The target is the 3-hydroxyacyl-[acyl-carrier-protein] dehydratase FabZ from Planctomycetota.

Target sequence: MRFTLIDRITDLVPGERIVATKCLSLAEEYLQDHFPLFPVMPGVLMLEAMTQTSAWLIRASEDFMHSVVILHEARNVKYADFVEPGEVLTVTSELVKQEGRLTTFKVKGTVAGNPAVSAKLVLDRYNLGGDEKSSSDRHAIVNSRELFDLLYPEASRV

Starting binder sequence: GHSISGEWENGKFVVEVTAKGPLLYLILKYAANANALGKLVEDDEKKREEFGKAFEAMAKSVNATDDEKEVTRLFEKLEKEAEKIYLSN

Backbone model:
């Protein structure tokens, strides 16, 4: 079950940057189909890890004001290498600019310091109820705060 | 809109993609798959050249259309061509 892809946030500077990790296990079901003879993390999931990491930077930087944070545009996505079972994908996302609802990030994914994927991502953030949060928005925001505390417990923060 | 390209860099097939709009996730998925297909042939210079040409032809056509079924067909065609190249002697 893939509710969240990121396993841990290891560093976060609100408004600037975030570092997160995804540990790849051979037990993950999608590796049975991608690929039986050389199991590797699908590139689309590396992109999802980058998107989720960037979304956490937005949420933490704005004190979880918005319930929806989704990918709007991906620019110059470079798929250069693979993540194998037993490896850790480290994602670094840096906030570049914010224009209205849209926030642009420079993002890279590395394995033991070696590049695997990079991109500029533009994420869109909003509430379903607009300026007046709906009950669905408030519920989602509470859930996001709870998940954030699991991913980035106070003991890990500097 | 979307734009996909690829080339061999230091013996690895690197795919670059920009995507927005309704086909965003479809294009990103297939671009990642195309990068993986390059891995199958990366150790053979002749196969690298053949795959690079097949990819270039596919990319030109994909970049010229916003039709989901046509994009799917073009990428699936590349996948079949890559398998043939991989299995060739």
């Amino acid at each position: 079950m893939r509710f969240t892809l990121i396993d841990r946030i290891t560093d976060l500077v609100p408004g600037e940057r975030i570092v997160a990790t995804k540990c790849l296990s051979l037990a993950e079901e999608y590796l049975q189909d991608h690929f039986p003879l050389f199991p590797v993390m699908p590139g689309v999931l590396m992109l999802e890890a980058m998107t989720q990491t960037s979304a956490w930077l937005i949420r933490a930087s704005e004190d979880f004001m918005h319930s929806v944070v989704i990918l709007h545009e991906a620019r110059n996505v470079k798929y250069a290498d693979f993540v194998e079972p037993g490896e850790v994908l480290t994602v670094t996302s840096e906030l570049v600019k914010q224009e209205g609802r849209l926030t642009t990030f420079k993002v890279k994914g590395t394995v033991a310091g070696n590049p695997a994927v990079s991109a500029k991502l533009v994420l869109d953030r909003y509430n379903l109820g607009g300026d007046e949060k709906s009950s669905s928005d408030r519920h989602a925001i509470v859930n996001s705060r709870e998940l954030f505390d699991l991913l980035y417990p106070e003991a890990s923060r500097v | 809109g979307h734009s996909i390209s690829g080339e061999w860099e230091n013996g690895k097939f690197v795919v670059e993609v920009t995507a927005k709009g309704p086909l965003l996730y479809l294009i990103l998925k297939y671009a990642a798959n195309a990068n993986a297909l390059g891995k199958l042939v990366e150790d053979d210079e002749k196969k690298r050249e053949e795959f690079g040409k097949a990819f270039e032809a596919m990319a030109k056509s994909v970049n010229a259309t916003d039709d989901e079924k046509e994009v799917t067909r073009l990428f699936e065609k590349l996948e079949k061509e890559a398998e043939k190249i991989y299995l060739s002697n």

All structures described here, and all gains, losses and neutral effects, are computational estimates rather than measurements.

The paired substitutions V17L and L28R probably impair binding severely relative to the starting design, which is the first baseline. In that design, binder V17 lies in strand 2, forms backbone hydrogen bonds with target N76 and V77, and packs against V77. Binder L28, in helix 1, rests against target L47, A74 and V77 and makes a backbone hydrogen bond to Y79. The variant yields no reliable bound structure. Burying a charged arginine among these nonpolar groups is a plausible cause, but its effect cannot be separated from that of V17L. Neither substitution is kept.

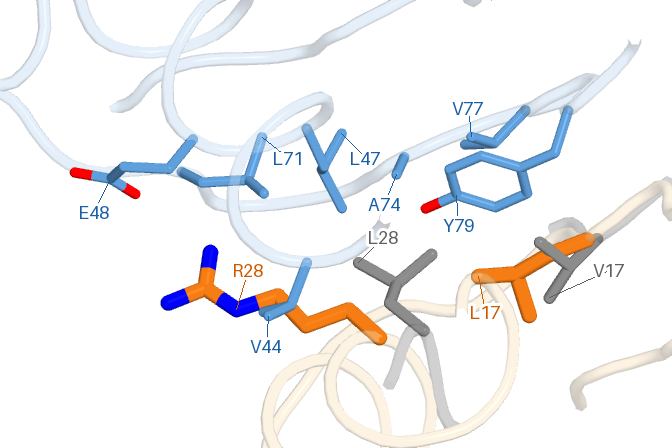
Binder substitutions V17L and L28R near target L47, A74, V77 and Y79, with old side chains in gray, new ones in orange and target residues in blue. Each close-up shows one of several predicted models, with close polar atoms joined by dashes; the text goes by what most predictions agree on, which may be fewer bonds.

In the L28W variant, the predicted bond with the target is far weaker than in the baseline. Again the binder cannot be placed on the target with confidence. Tryptophan is hydrophobic, like the leucine it replaces, so nonpolar character alone appears insufficient. Its rigid double ring may not fit the space between target L47, A74 and V77. The binder retains L28.

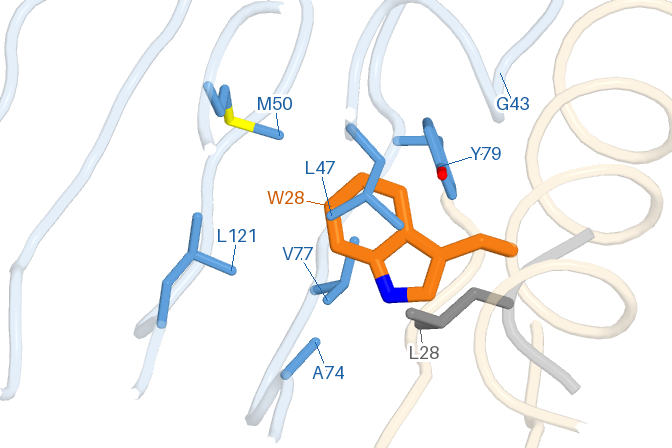
Binder substitution L28W with target L47, A74, V77 and Y79.

Our model estimates that L24Y greatly diminishes binding. Binder residue 24, in helix 1, touches target L71 as either leucine or tyrosine, but the neighboring binder Y25 loses its own contact with L71. Further along the helix, binder K29 and L37 gain contacts with target V44 and F35, respectively. The larger ring may change how the helix sits, although these contacts do not clearly account for so large a loss. The baseline is unchanged.

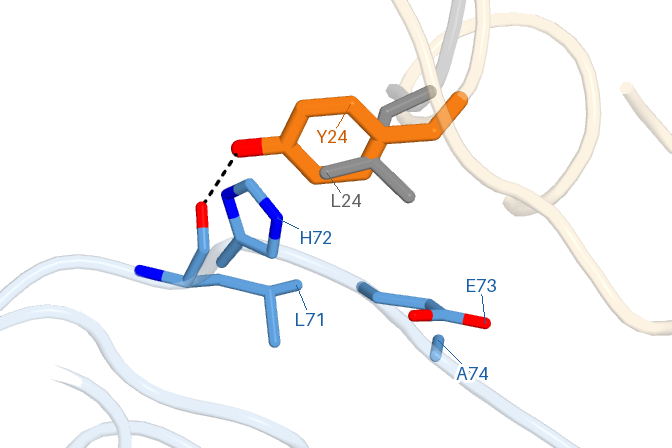
Binder substitution L24Y beside target L71, H72, E73 and A74.

For V17I, the prediction is a regression from the baseline. Isoleucine preserves the backbone hydrogen bonds to target N76 and V77 and the packing on V77, and it also reaches target Y79. However, binder L28 loses its hydrogen bond to Y79, and binder A31 no longer touches that residue. The added methyl group may disturb the way Y79 meets helix 1, so that a new contact comes at the expense of established ones. V17 is retained.

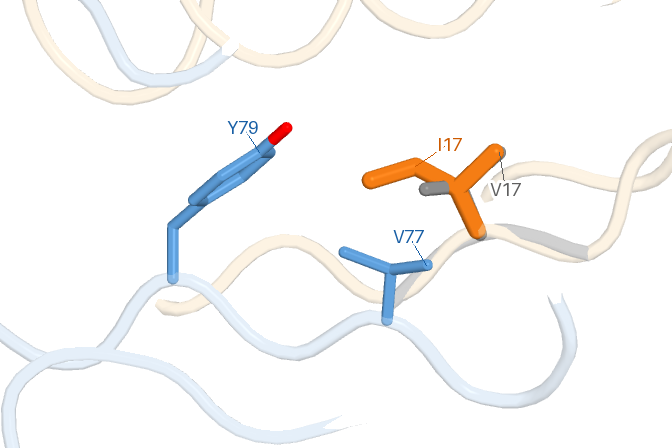
Binder substitution V17I next to target V77 and Y79.

The computed binding call for V15H together with K39E is a large loss. Binder V15, in strand 2, pairs with target Y79 through backbone hydrogen bonding, whereas histidine only leans against Y79. In helix 1, binder K39 packs on target F38 and F82; glutamate keeps only the F82 contact and brings a negative charge close to target D81. The binder shifts, its K12 loses a salt bridge with D81, and its V17 and L28 both lose contact with target V77. Disrupted strand pairing and charge repulsion could each contribute, and both substitutions are discarded.

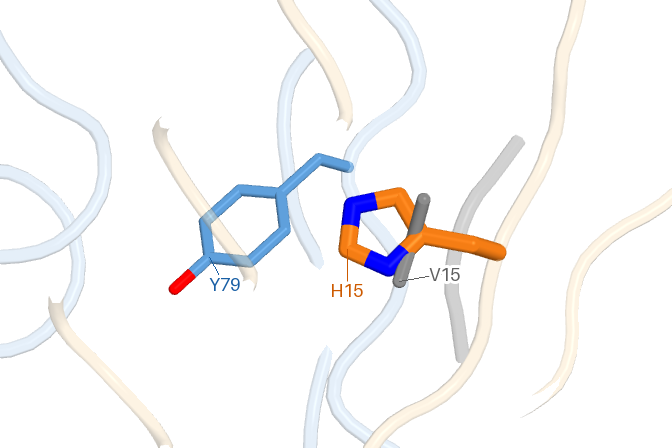
Binder substitution V15H beside target Y79.

Given G6A and I27L, the variant is expected to surpass the baseline in binding the target. Neither binder position, 6 in strand 1 or 27 in helix 1, makes a steady target contact before or after the change. The only addition at the interface is packing of binder L24 against target E73. Alanine restricts the backbone more than glycine, and leucine generally suits a helix better than isoleucine, so the benefit may arise within the binder's own fold. It cannot be assigned to either substitution alone. Both are carried forward as the new baseline.

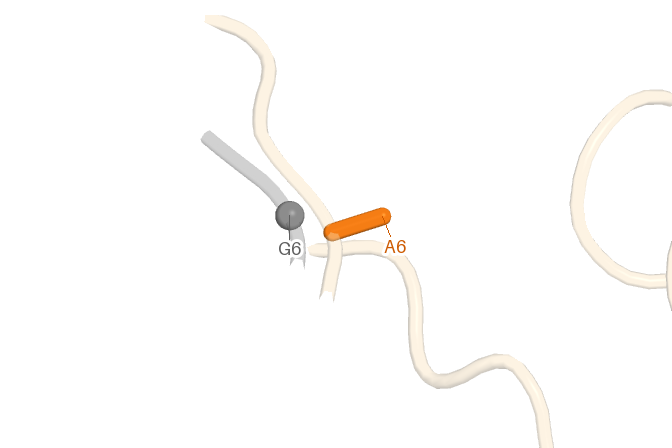
Binder substitution G6A, with no target residue close enough to be drawn.

L40A probably makes little or no difference to binding. Binder residue 40, in helix 1, has no persistent contact with the target as leucine or as alanine. This is consistent with a side chain that contributes little to the interface and can be shortened at no evident cost. The baseline keeps L40.

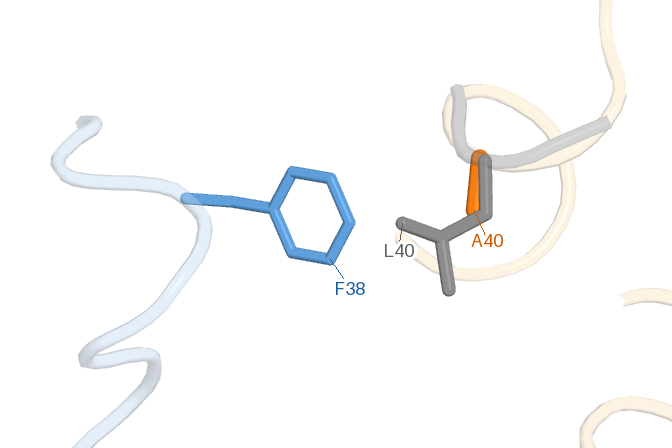
Binder substitution L40A near target F38.

In the variant combining E16D and V17W, the modelled bond with the target is about as strong as in the baseline. Binder D16 retains the glutamate's hydrogen bond to target N76, while its packing moves from N76 to K78. Binder W17 preserves the backbone pairing with target N76 and V77 and extends its packing from V77 to L47 and A74. In helix 1, L28 exchanges target A74 for V44, L24 loses target E73, and Y25 loses target L71.

The strand thus appears to gain roughly what the helix gives up, although the two substitutions could also offset each other. Because tryptophan is accommodated here, size alone is unlikely to explain the predicted loss with V17I. The pair is not adopted.

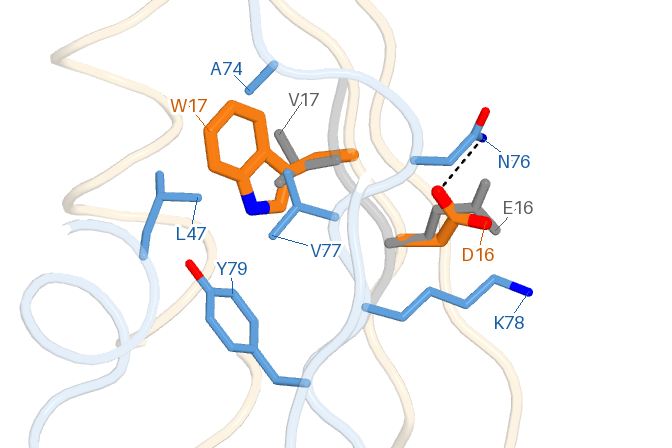
Binder substitutions E16D and V17W with target L47, A74, N76, V77 and K78.

Our model estimates that V15I sharply diminishes binding. Isoleucine maintains the backbone hydrogen bonding to target Y79, and the only contact lost is between binder V17 and target V77. That contact also disappears in the variant containing V15H, which suggests that a larger side chain at position 15 may unsettle the adjoining strand. The contacts alone do not explain the size of the effect. V15 stays.

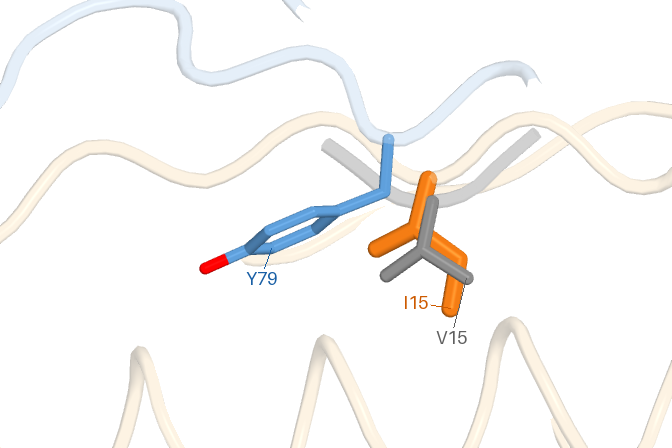
Binder substitution V15I beside target Y79.

With A32S, the computed result is a regression from the baseline. Binder A32, in helix 1, sits against target G43, V44 and Y79. Serine adds a hydrogen bond to the backbone of G43 and still touches G43 and Y79, but loses V44. A hydroxyl group must shed water to enter such a close, largely nonpolar site, and the new bond may not repay that cost. The alanine is kept.

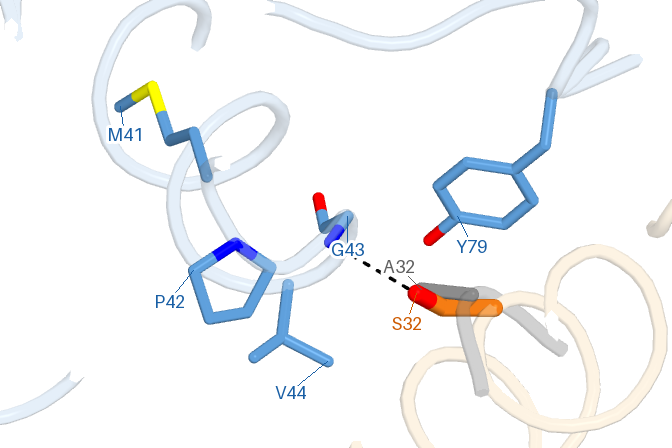
Binder substitution A32S with target G43, V44 and Y79.

The predicted binding call for T18W is a loss. Binder T18, in strand 2, packs on target R75 and forms a hydrogen bond with the backbone of target N76. Tryptophan keeps the R75 contact but bonds to target E73 instead, and binder K29 gains a contact with target V44. The short threonine, which also favors strand geometry, probably secures the paired strands better than a bond made from a bulky ring. T18 remains in the baseline.

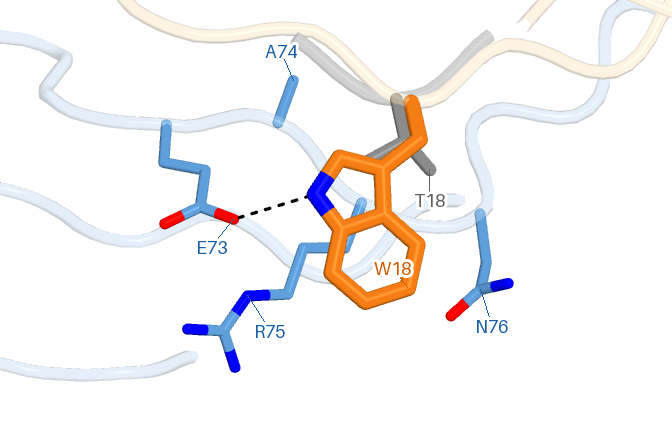
Binder substitution T18W alongside target E73, R75 and N76.

Given A32W and N33I, the variant is expected to fall far short of the baseline in binding the target. Binder W32 keeps the alanine's contacts with target G43 and Y79, loses V44, and spreads onto H34, F35, V40, P42 and F82. Binder position 33, also in helix 1, makes no steady target contact as either residue. Elsewhere, binder V14, V17 and L24 lose their packing on target A80, V77 and E73, respectively. The large ring may prop the binder away from its other contacts, though a contribution from N33I cannot be excluded. Neither substitution is retained.

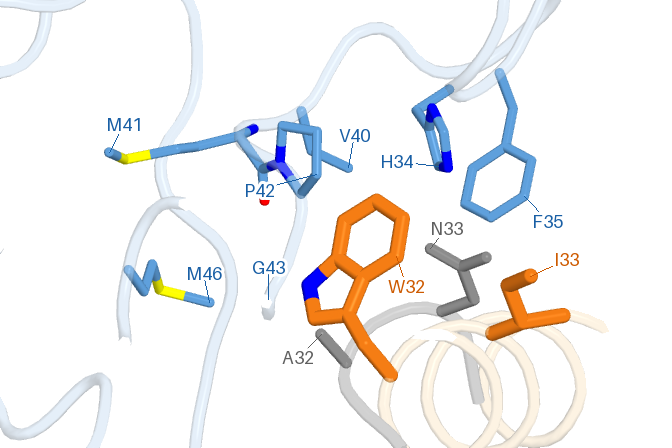
Binder substitutions A32W and N33I near target H34, F35, V40, P42 and G43.

L28Y probably impairs binding substantially. Tyrosine touches target L47, A74 and V77, as leucine does, but the backbone hydrogen bond to target Y79 gives way to a packing contact. Binder Y25 gains target L47, while binder V17 loses target V77. Together with L28W, this suggests that the site accepts a flexible aliphatic side chain more readily than an aromatic ring. L28 is again preserved.

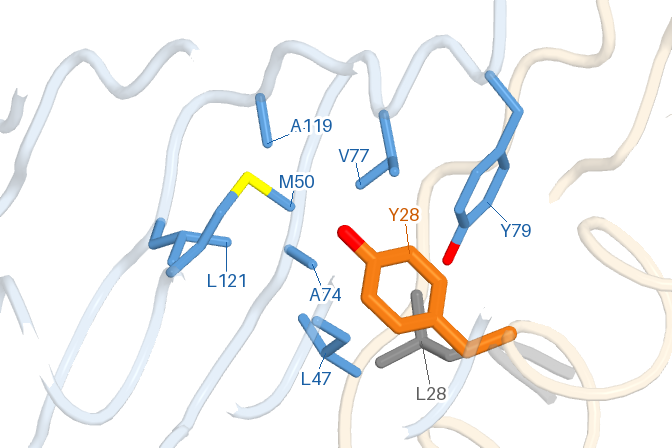
Binder substitution L28Y among target L47, M50, A74, V77 and Y79.

In the N35D variant, the computed bond with the target is weaker than in the baseline. Binder N35, in helix 1, packs on target Y79 and forms a hydrogen bond with its backbone. Aspartate keeps the packing but loses the bond, as expected if the asparagine amide acts as a donor, which a carboxylate cannot. Binder K39 now bonds to the Y79 backbone, but binder V14 and A31 lose their contacts with target A80 and Y79, respectively. A negative charge near target D81 may add to the penalty. The substitution is dropped.

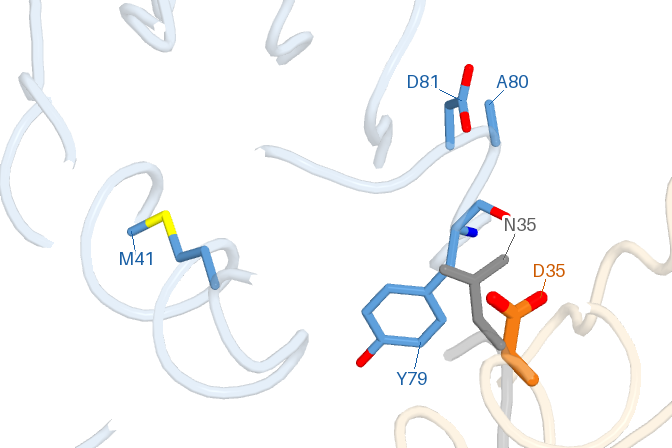
Binder substitution N35D near target Y79, A80 and D81.

Our model estimates that N35Q boosts binding. Glutamine keeps the hydrogen bond to the backbone of target Y79 and the packing on that residue. It adds a hydrogen bond to the backbone of target D81 and packs against F82. The extra methylene apparently lets the same neutral amide reach further into this target loop. N35Q joins G6A and I27L in the new baseline.

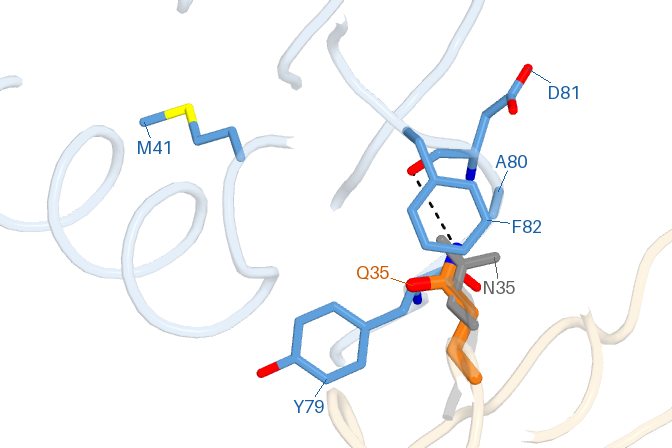
Binder substitution N35Q with target Y79, A80, D81 and F82.

For Q35L, the prediction is a marked regression from the baseline. Leucine packs against target Y79, D81 and F82, but its side chain cannot form the glutamine's hydrogen bonds to the target backbone. Binder K12 also loses its packing on D81, and binder L24 its contact with target E73. Taken with the aspartate result, this implies that position 35 needs a hydrogen-bond donor, for which nonpolar contact does not compensate. Q35 is retained.

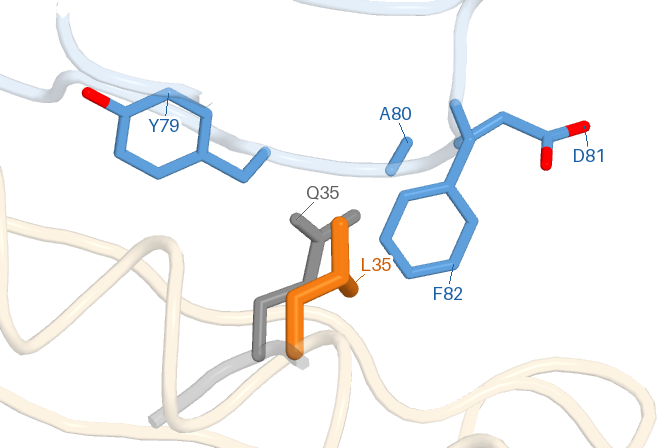
Binder substitution Q35L with target Y79, A80, D81 and F82.

The best design overall carries G6A, I27L and N35Q. It is predicted to bind far better than the starting design, and its interface is modelled with confidence.

Final binder sequence: GHSISAEWENGKFVVEVTAKGPLLYLLLKYAANAQALGKLVEDDEKKREEFGKAFEAMAKSVNATDDEKEVTRLFEKLEKEAEKIYLSN

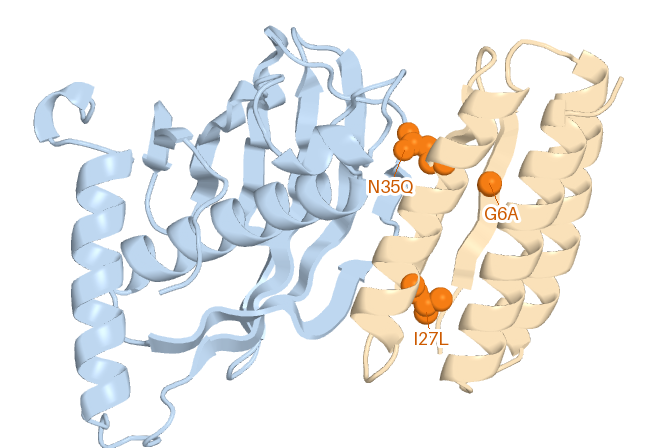
The final complex, with the target in pale blue, the binder in pale orange and the side chains that differ from the starting design as orange spheres.

The predictions favor a binder that pairs a strand with the target segment from A74 to Y79 and lays a helix over the adjacent nonpolar surface. Binder V15, V17 and A19 provide the backbone pairing, and T18 adds a hydrogen bond to the backbone of target N76. Valine is preferred to isoleucine at both 15 and 17, although tryptophan at 17 is tolerated alongside D16. Around the strand, binder E16 bonds to target N76, and binder E9 and K12 form salt bridges with target K78 and D81, respectively.

On the helix, the predictions favor leucine at 24 against target L71 and E73, leucine at 28 against L47, A74 and V77, and a small, nonpolar alanine at 32 against G43 and Y79. Position 35 does best with glutamine, whose neutral amide reaches the backbone of both Y79 and D81. Away from the target, A6 and L27 are favored as a pair. The changes to avoid are aromatic rings at 24 and 28, tryptophan at 18, serine at 32, and aspartate or leucine at 35. Bulk at 32 and an acidic residue at 39 are also suspect, though each appears only with a second substitution. Added contacts bring no predicted gain in these variants when they displace existing hydrogen bonds or the packing around target V77 and Y79.